Target, a quercetin dioxygenase-like cupin family protein from Pseudonocardiaceae: MSELLHHPPAAGGPPPKVEILAESPGVAPVPESLVARSILVTLPPGSPGAPPHRHPGPVYAHVVKGAITFELEGAPERVIRAGEAFFEPGGDVIHYKGANHLDDEESALIATMICEPGAPALTLVGDEELAARKHLRAPR

Starting design, a 64-residue minibinder: MEKIPELTIHLKFTKDEDGLIVRIDARPEAPPDMKPEDFELLLKGGTISTAILLERMFGPKIKR

The predicted pose of the binder on its target:
């Protein structure tokens, strides 16, 4: 089997096949194509990370170095350390914090989002909307 | 922001009588300006996270 897929790394040969058998009810639509976009986020010491934002799709992230202060709307902030992971549902939920928890070291994470091709990576949330949604944010 | 290393995996879905099939179209080589260690992290971490996300989105039973 592996010999049938032998080709140079740069070639545009057939992609690897992963068969995931999922039997969903007939009510959920099945898209023809999506992308999984993975980024390596490196945050300098003390970095506040991105401003509050939303994602068009779900995100799973692995912290690979240091520690991240992570806050989603509706839950208290928590610290995610190297070797740990976190999940963002996307959609209407605001991601408030993804800051470097460390003042003296770099932190890094791999974040992966599944979304439609061409969707924006994130959409910033303006000050007026943040104020209007303050009651949905966990007590500080 | 402009130099954030990124790797994209293309997912194609087909439904047949056995269920939902997801075809992963991964790029075989690193972009020319990406460090090899970054590419390895993105490919490994991205592949694992993609599988987790697909299971959450389309898995037959997700207990919460």
């Amino acid at each position: 089997m592996s010999e049938l897929l032998h080709h140079p790394p740069a070639a545009g040969g057939p992609p690897p096949k992963v068969e995931i058998l999922a039997e969903s009810p007939g009510v959920a639509p099945v898209p023809e194509s999506l992308v999984a976009r993975s980024i390596l986020v490196t945050l300098p010491p003390g970095s506040p990370g991105a401003p509050p934002h939303r994602h068009p799709g779900p995100v799973y992230a692995h912290v690979v170095k240091g520690a991240i202060t992570f806050e989603l709307e509706g839950a208290p902030e928590r610290v995610i350390r190297a070797g740990e992971a976190f999940f963002e549902p996307g959609g209407d939920v605001i991601h408030y914090k993804g800051a470097n928890h460390l003042d003296d070291e770099e932190s890094a994470l791999i974040a992966t989002m599944i979304c439609e091709p061409g969707a924006p990576a994130l959409t910033l949330v303006g000050d007026e909307e943040l104020a209007a949604r303050k009651h949905l944010r966990a007590p500080r | 922001m402009e130099k954030i290393p990124e790797l994209t995996i293309h997912l194609k879905f087909t439904k047949d009588e056995d269920g939902l099939i997801v075809r992963i179209d991964a790029r075989p080589e690193a972009p020319p300006d990406m460090k090899p260690e970054d590419f390895e992290l993105l490919l490994k971490g991205g592949t694992i996270s993609t599988a987790i996300l697909l299971e959450r989105m389309f898995g037959p039973k997700i207990k919460r």

The site is a sheet edge and the largely nonpolar face beside it. The binder's first strand and the loop before it run along that edge, with binder P5, L7, I9, L11 and F13 making backbone hydrogen bonds to target L40, S38, A36, L34 and E32, respectively. The binder's helix lies across the face, meeting target residues that include Y60, H62, F87, I110, T112 and I114. All structures and binding effects here come from computation rather than experiment. Each candidate carries mutations in the parent, meaning the best binder so far.

Candidate 1 carries V22->A in the second strand and L42->Y in the helix. Predicted affinity is far lower, so the starting design remains the parent. In the parent, V22 rests on target I20, and L42 sits against target S38, I39, L40 and I110. The mutant cannot be placed on the target with confidence, leaving no new contacts to read. Alanine may be too short to maintain the packing, and tyrosine too bulky for the leucine's space, but the two effects cannot be separated.

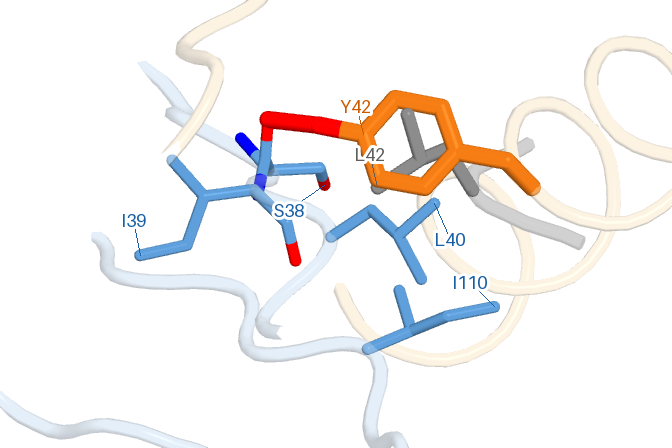
Binder L42->Y beside target S38, I39, L40 and I110, with the old side chain in gray, the new one in orange and target residues in blue. Here and below, any dashes link polar atoms that lie close in one sampled model; a bond that most other predictions lack is treated as absent in the text.

Candidate 2 makes I9->L and F13->I, both in the first strand. The pair is predicted to be harmless, but brings no gain and is not kept. Position 9 retains its backbone hydrogen bond to target A36, as does position 13 to target E32. The smaller isoleucine gives up the ring's contacts with target V30 and P31 while still touching E32 and L34. Strand pairing uses main-chain atoms, which probably explains why these nonpolar swaps are tolerated.

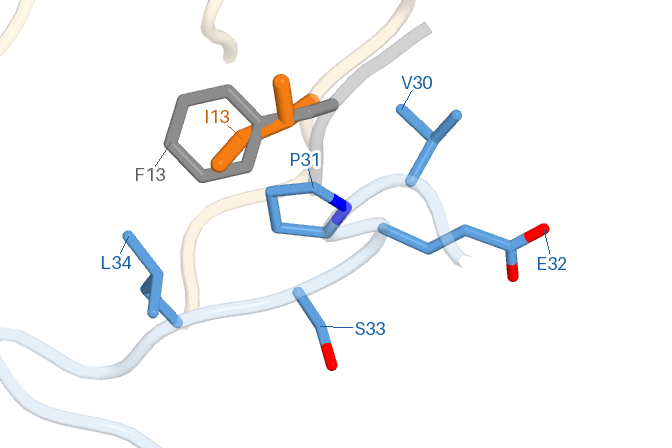
Binder F13->I beside the target stretch from V30 to L34.

Candidate 3 combines L7->A in the first strand with L42->F in the helix, for a large predicted loss, and is dropped. Binder A7 still pairs with the backbone of target S38, and binder F42 meets the same residues as the leucine did. However, the binder shifts, and its D38 loses contact with target L40. Both aromatic replacements at 42 now accompany large losses, suggesting that a ring fits poorly here. Each comes with a truncation to alanine elsewhere, which could also be responsible.

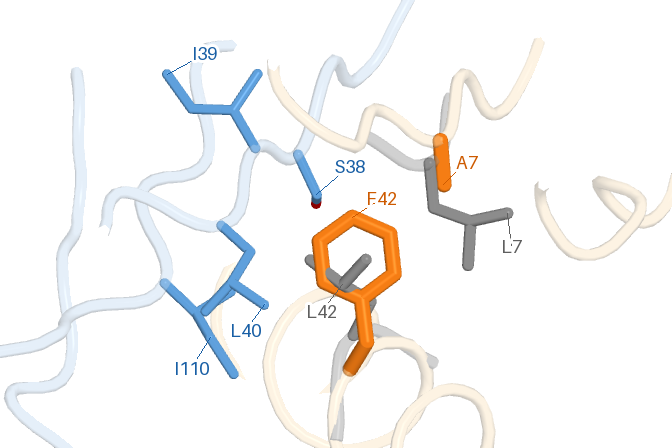
Binder L42->F and L7->A with target S38, I39, L40 and I110.

Candidate 4 has L7->I in the first strand and I24->F in the second. Predicted affinity is about the same, and the parent stands. Binder I7 preserves the backbone bond to target S38, as expected of a beta-branched residue well suited to strands. At binder position 24, packing against target V18 gives way to glancing contact with target P16 and V18. The larger side chain apparently finds no extra surface worth covering.

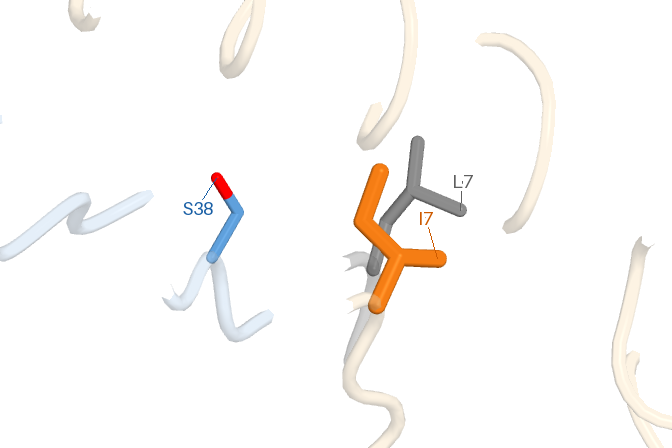
Binder L7->I next to target S38.

Candidate 5 changes the first strand with T8->V and L11->M. The predicted effect is neutral, and neither is retained. Valine lies against target V35 just as threonine does, so the hydroxyl seems dispensable. Methionine keeps the leucine's backbone bond to target L34 and its packing with L34 and I114, and also reaches target V35 and A36. Touching more residues does not by itself raise predicted affinity, perhaps because a flexible side chain costs more to hold still.

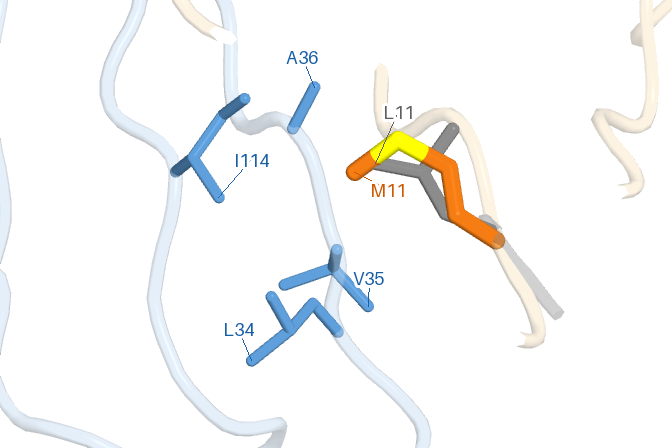
Binder L11->M among target L34, V35, A36 and I114.

Candidate 6, with E29->Y in the second strand and M57->R in the helix, is predicted to be very harmful and is discarded. In the parent, E29 has no stable contact with the target, while M57 covers target P58 and I114. No reliable binding arrangement emerges for the mutant. Placing a charged arginine on that nonpolar patch is a plausible cause, although an effect of the tyrosine on the binder's own fold cannot be excluded.

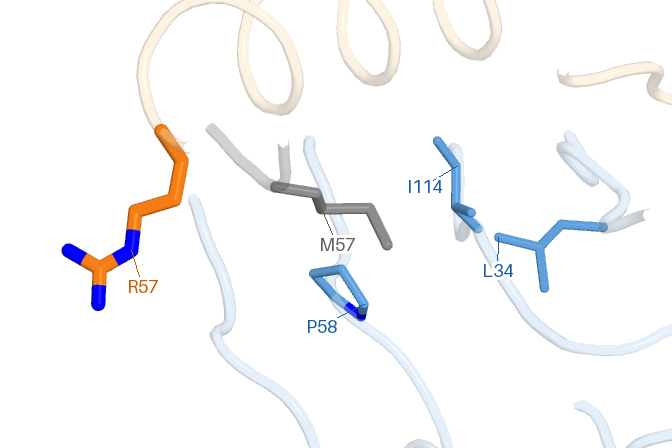
Binder M57->R near target L34, P58 and I114.

Candidate 7 introduces L11->Q in the first strand and F58->L in the helix. Predicted affinity falls sharply, and the parent is unchanged. Binder L11 normally nestles against target L34 and I114, whereas binder F58 makes no lasting target contact in this parent. The mutant's placement is too uncertain to interpret. Glutamine may leave a polar amide without partners among nonpolar side chains, and removing the phenylalanine ring may disturb packing within the binder.

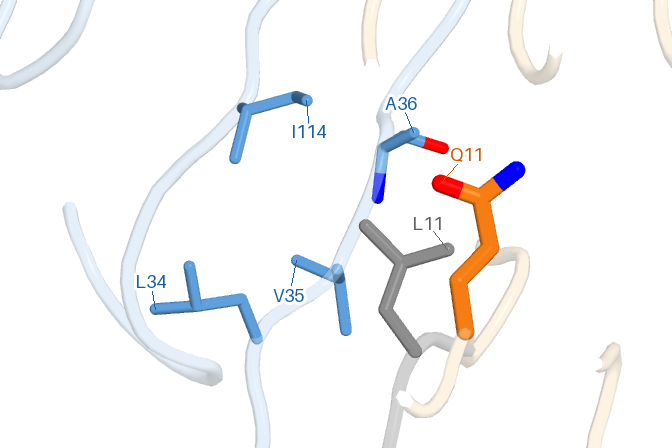
Binder L11->Q with target L34, V35, A36 and I114.

Candidate 8 pairs I4->N in the opening loop with F13->Y in the first strand. The result is a predicted loss, so both are left behind. Asparagine still touches target I39 and adds L40. Tyrosine hydrogen-bonds to the backbone of target P31, but the backbone bond to target E32 and the packing with L34 disappear. The binder also moves, and its H10 comes off target V35. The new bond may come at the expense of strand pairing, though the polar residue at 4 could share the blame.

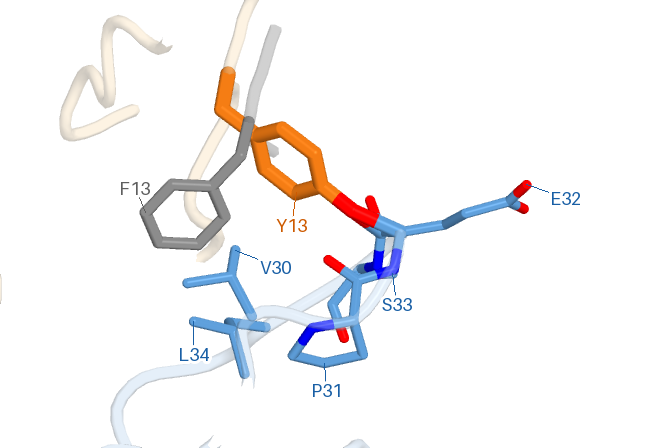
Binder F13->Y alongside target V30, P31, E32, S33 and L34.

Candidate 9 carries P28->D in the second strand and L53->S in the helix. It gives a large predicted loss and is set aside. Binder position 28 has no persistent target contact before or after. Binder L53, by contrast, is surrounded by target P58, V59, Y60, F87, T112 and I114, of which serine reaches only I114. The pose changes, separating binder I4 from target I39 and binder H10 from target V35. Leaving this hydrophobic hollow unfilled is the likeliest explanation, although the aspartate is not tested alone.

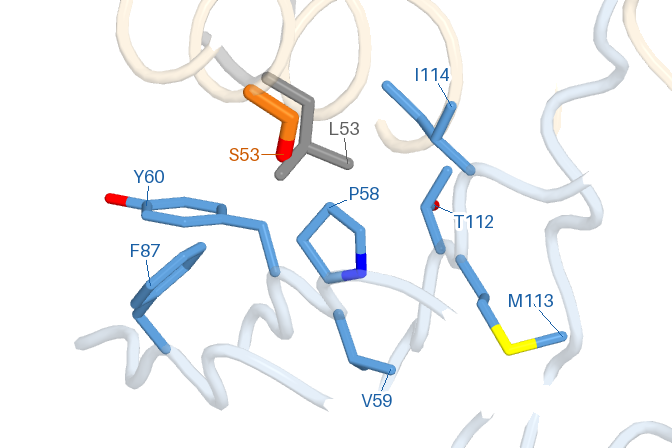
Binder L53->S with target P58, V59, Y60, F87, T112 and I114.

Candidate 10 makes F39->Y and G45->Y, both in the helix. Predicted affinity is higher, and this becomes the parent, with both tyrosines carried forward. Binder G45 only grazes target H62, I110 and T112. In a shifted pose, the new Y45 lies against target H62, V64 and I110, covering surface that glycine has no side chain to fill. Position 39 forms no steady contact in either version. The contacts point to position 45 as the source of the gain, without proving it.

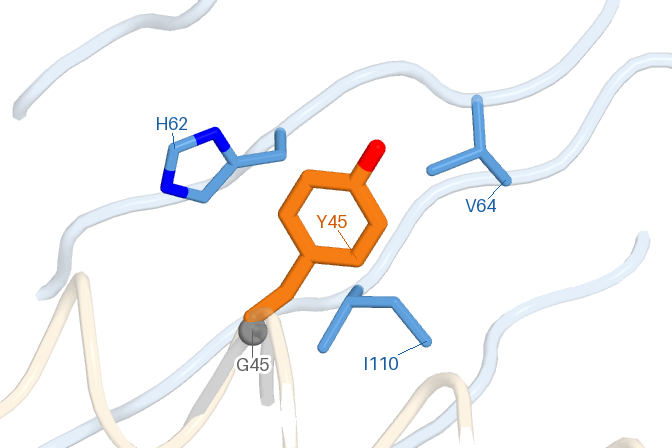
Binder G45->Y beside target H62, V64 and I110.

Candidate 11 has I4->L in the opening loop and E6->Q in the first strand. The mutations are predicted to be harmless, with no gain to carry forward. Leucine takes over the contact with target I39. Glutamine also stays against I39, and replaces the glutamate's salt bridge to target R37 with a hydrogen bond. A neutral polar partner for that arginine appears to serve about as well as a charged one.

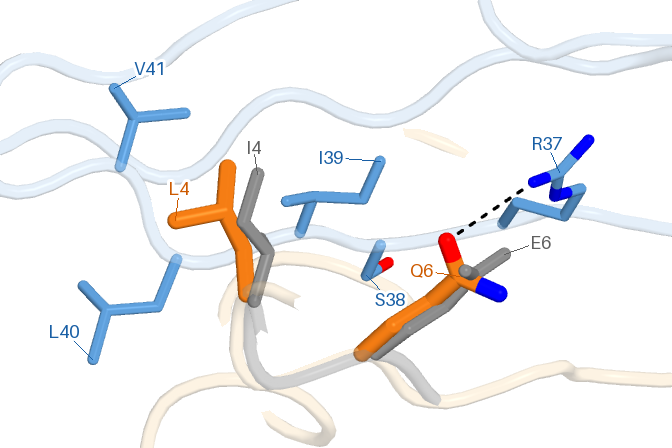
Binder E6->Q and I4->L along the target stretch from R37 to V41.

Candidate 12 combines F13->I in the first strand with K61->L at the end of the helix. Predicted affinity holds level, so the parent stays. Isoleucine preserves the packing with target V30, E32 and L34 and the backbone bond to E32. Where binder K61 merely brushes target E23, leucine settles against target I20 and A22, and binder I62 gains a backbone bond to target L21. These additions look favorable, and the contacts do not explain why no benefit follows.

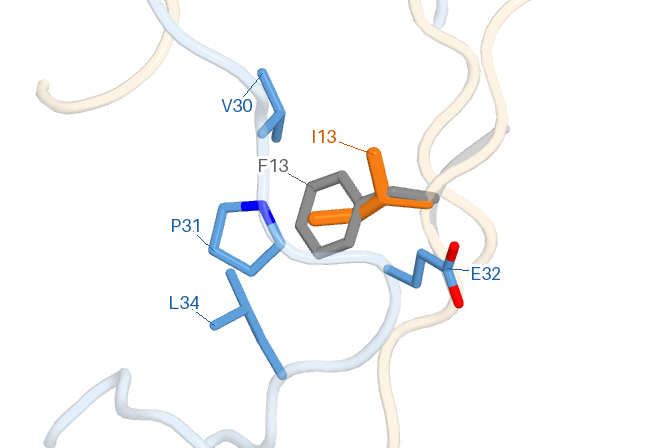
Binder F13->I with target V30, P31, E32 and L34.

Candidate 13 alters the helix with I48->K and K61->Q. There is no clear predicted gain or loss, and neither is adopted. Lysine at 48 makes fuller contact with target H62 than isoleucine does. The binder repositions, and glutamine at 61 trades a faint contact with target E23 for packing against target I20. Both positions accept polar side chains, which suggests that they lie at the rim of the interface, within reach of water.

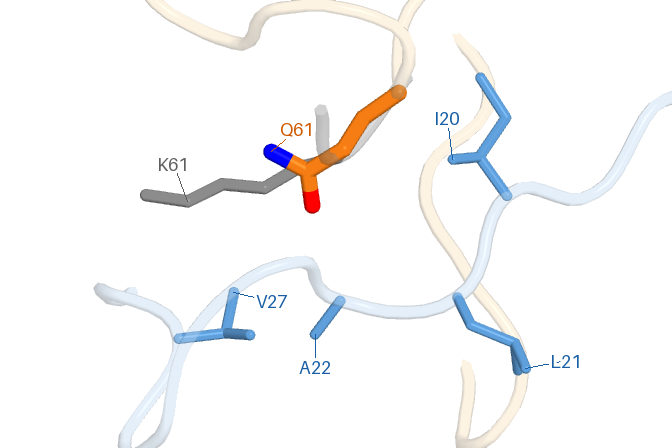
Binder K61->Q near target I20, L21, A22 and V27.

Candidate 14, with Y45->M in the helix and K63->L in the tail, leaves predicted affinity about where it is and is not kept. Methionine holds on to target H62 and I110 but not V64, and binder position 63 still has no settled target contact. As the pose adjusts, binder F13 loses its backbone bond and packing with target E32, and binder D38 leaves target L40. These losses carry no evident cost. Position 45 apparently need not be aromatic, since a long nonpolar chain covers much of the same patch.

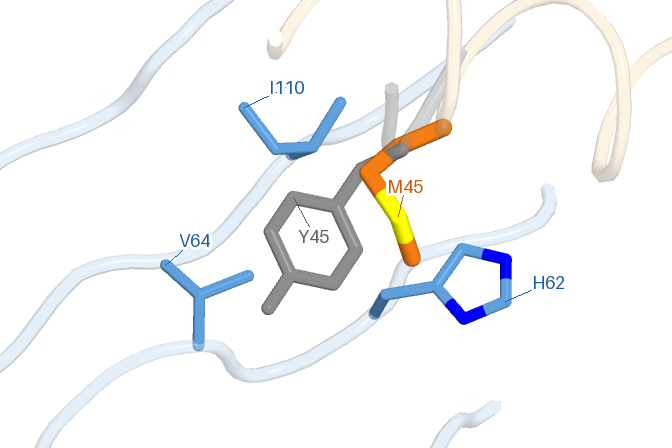
Binder Y45->M next to target H62, V64 and I110.

Candidate 15 makes Y45->H and L53->V in the helix. The combination is predicted to be harmful and is rejected. Histidine retains the tyrosine's contacts with target H62, V64 and I110. Valine keeps target P58, Y60 and I114 but falls short of V59, F87 and T112. The binder shifts, its K61 meeting target L21 and its D38 leaving target L40. As with serine, a shorter side chain at 53 seems to underfill the hollow, though the more polar histidine at 45 may contribute.

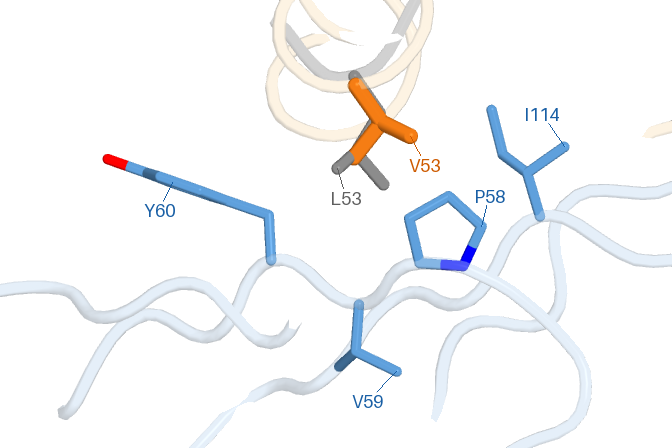
Binder L53->V among target P58, V59, Y60 and I114.

Candidate 16 carries P28->V in the binder's second strand and P31->A in the loop that follows. It brings a large predicted gain and becomes the parent, keeping both mutations. Neither position has a steady target contact before or after, but the pose changes. Binder K15 now rests on target V30 and hydrogen-bonds to its backbone, and binder F13 picks up target P31. Meanwhile, binder L11, F13 and L20 lose their packing with target I114, E32 and V30, respectively.

This exchange does not obviously account for so large an effect. Proline restricts the backbone and lacks the amide hydrogen used in strand pairing, whereas valine favors strands, so the mutations may let the binder adopt a better-fitting shape. Removing proline 28 is no guarantee, since aspartate there accompanies a large predicted loss alongside L53->S. Neither of the present mutations can be credited alone.

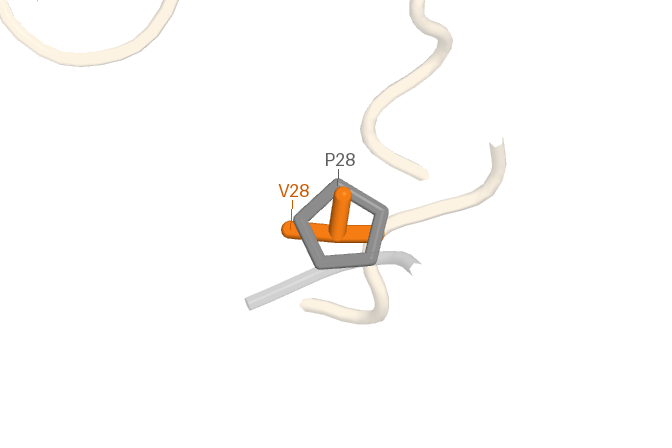
Binder P28->V, with no target residue near enough to be drawn.

Candidate 17 changes the first strand with F13->I and K15->L. Predicted affinity is essentially unchanged, and the parent is retained. Isoleucine keeps the backbone bond to target E32 and the packing with V30 and L34, exchanging contacts with target P31 and S33 for packing against E32. Leucine stays on target V30, but its side chain cannot donate the lysine's hydrogen bond. That bond therefore seems unlikely to be the main source of the preceding gain.

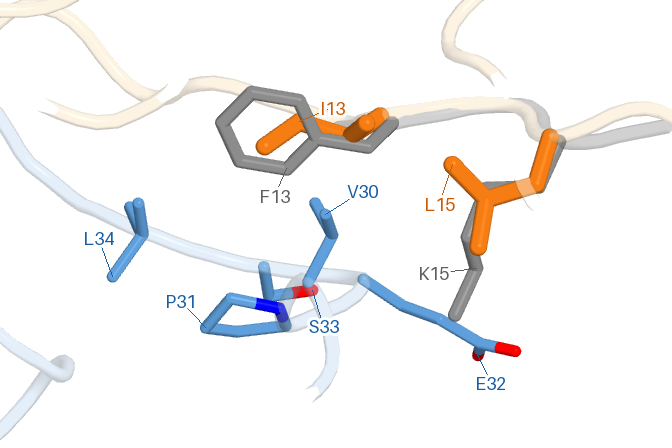
Binder F13->I and K15->L along the target stretch from V30 to L34.

Candidate 18 puts R56->Y and K61->F into the helix. Together they are predicted to be harmless but no help, and they are not carried forward. Tyrosine maintains the arginine's contact with target F87 and adds P58. Phenylalanine lies against target V27 and V30, as the lysine does in this parent. The long aliphatic portions of arginine and lysine may already supply the packing these spots can use.

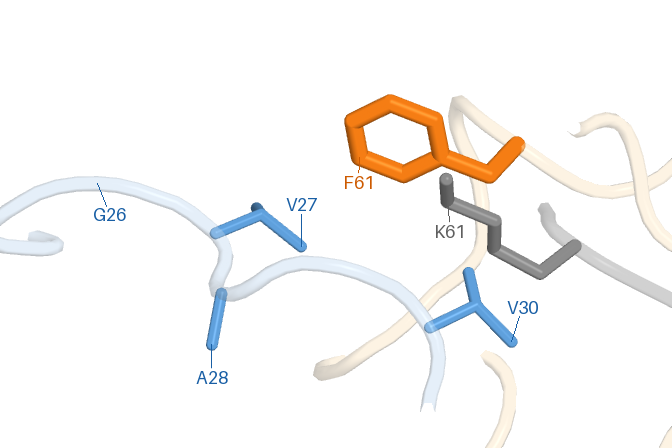
Binder K61->F beside target G26, V27, A28 and V30.

Candidate 19 pairs F13->L in the first strand with S49->G in the helix. The prediction shows no appreciable change, and the parent stands. Leucine keeps the backbone bond to target E32, while its packing narrows to target V30. Glycine gives up the serine's hydrogen bond to target H62 and only skims Y60 and T112, while binder L53 gains contact with target M113. Either the serine's interactions contribute little, or nearby repacking makes up for them.

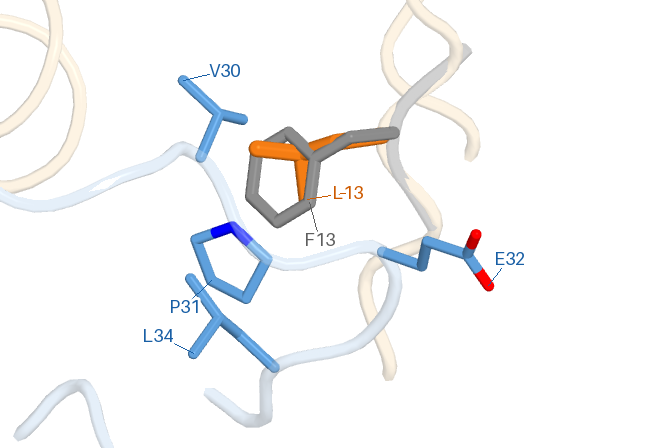
Binder F13->L with target V30, P31, E32 and L34.

The best design overall is candidate 16, which differs from the start by P28->V, P31->A, F39->Y and G45->Y. Its predicted affinity is far higher than that of the starting design, and its interface is modelled with confidence.

Final sequence: MEKIPELTIHLKFTKDEDGLIVRIDARVEAAPDMKPEDYELLLKYGTISTAILLERMFGPKIKR

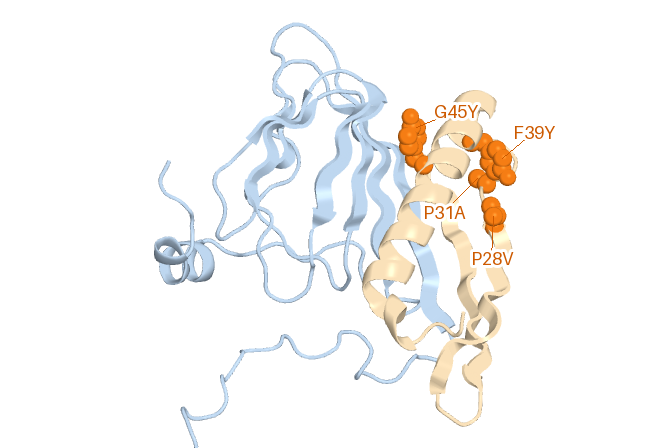
The whole final complex, with the target in pale blue, the binder in pale orange and the side chains that differ from the start as orange spheres.

Against this target, the predictions favor a binder that extends the sheet with a strand and covers the neighboring nonpolar face with a helix. Binder positions 5, 7, 9, 11 and 13 supply the backbone pairing, and several accept a choice of nonpolar side chains: leucine or isoleucine at 7 and 9, leucine or methionine at 11, and phenylalanine, isoleucine or leucine at 13. Glutamate or glutamine at 6 suits target R37.

On the helix, the favored residues are leucine at 42 against target L40 and I110, leucine at 53 in the hollow around target Y60, F87 and I114, and methionine at 57 over target P58 and I114. Position 45 does best with a sizable side chain, such as tyrosine or methionine, reaching target H62 and I110. Binder positions 15, 48, 49, 56 and 61 appear more forgiving. Away from the interface, valine at 28 together with alanine at 31 is strongly favored over the binder's original prolines.

The predictions argue against shortening binder L53, placing a ring at 42, putting glutamine at 11, tyrosine at 13 or arginine at 57, and trimming 7 or 22 to alanine. Each of those cautions rests on paired mutations. Taken together, they favor an intact strand pairing and nonpolar side chains sized to the target's face, with little predicted return from extra contacts at the rim.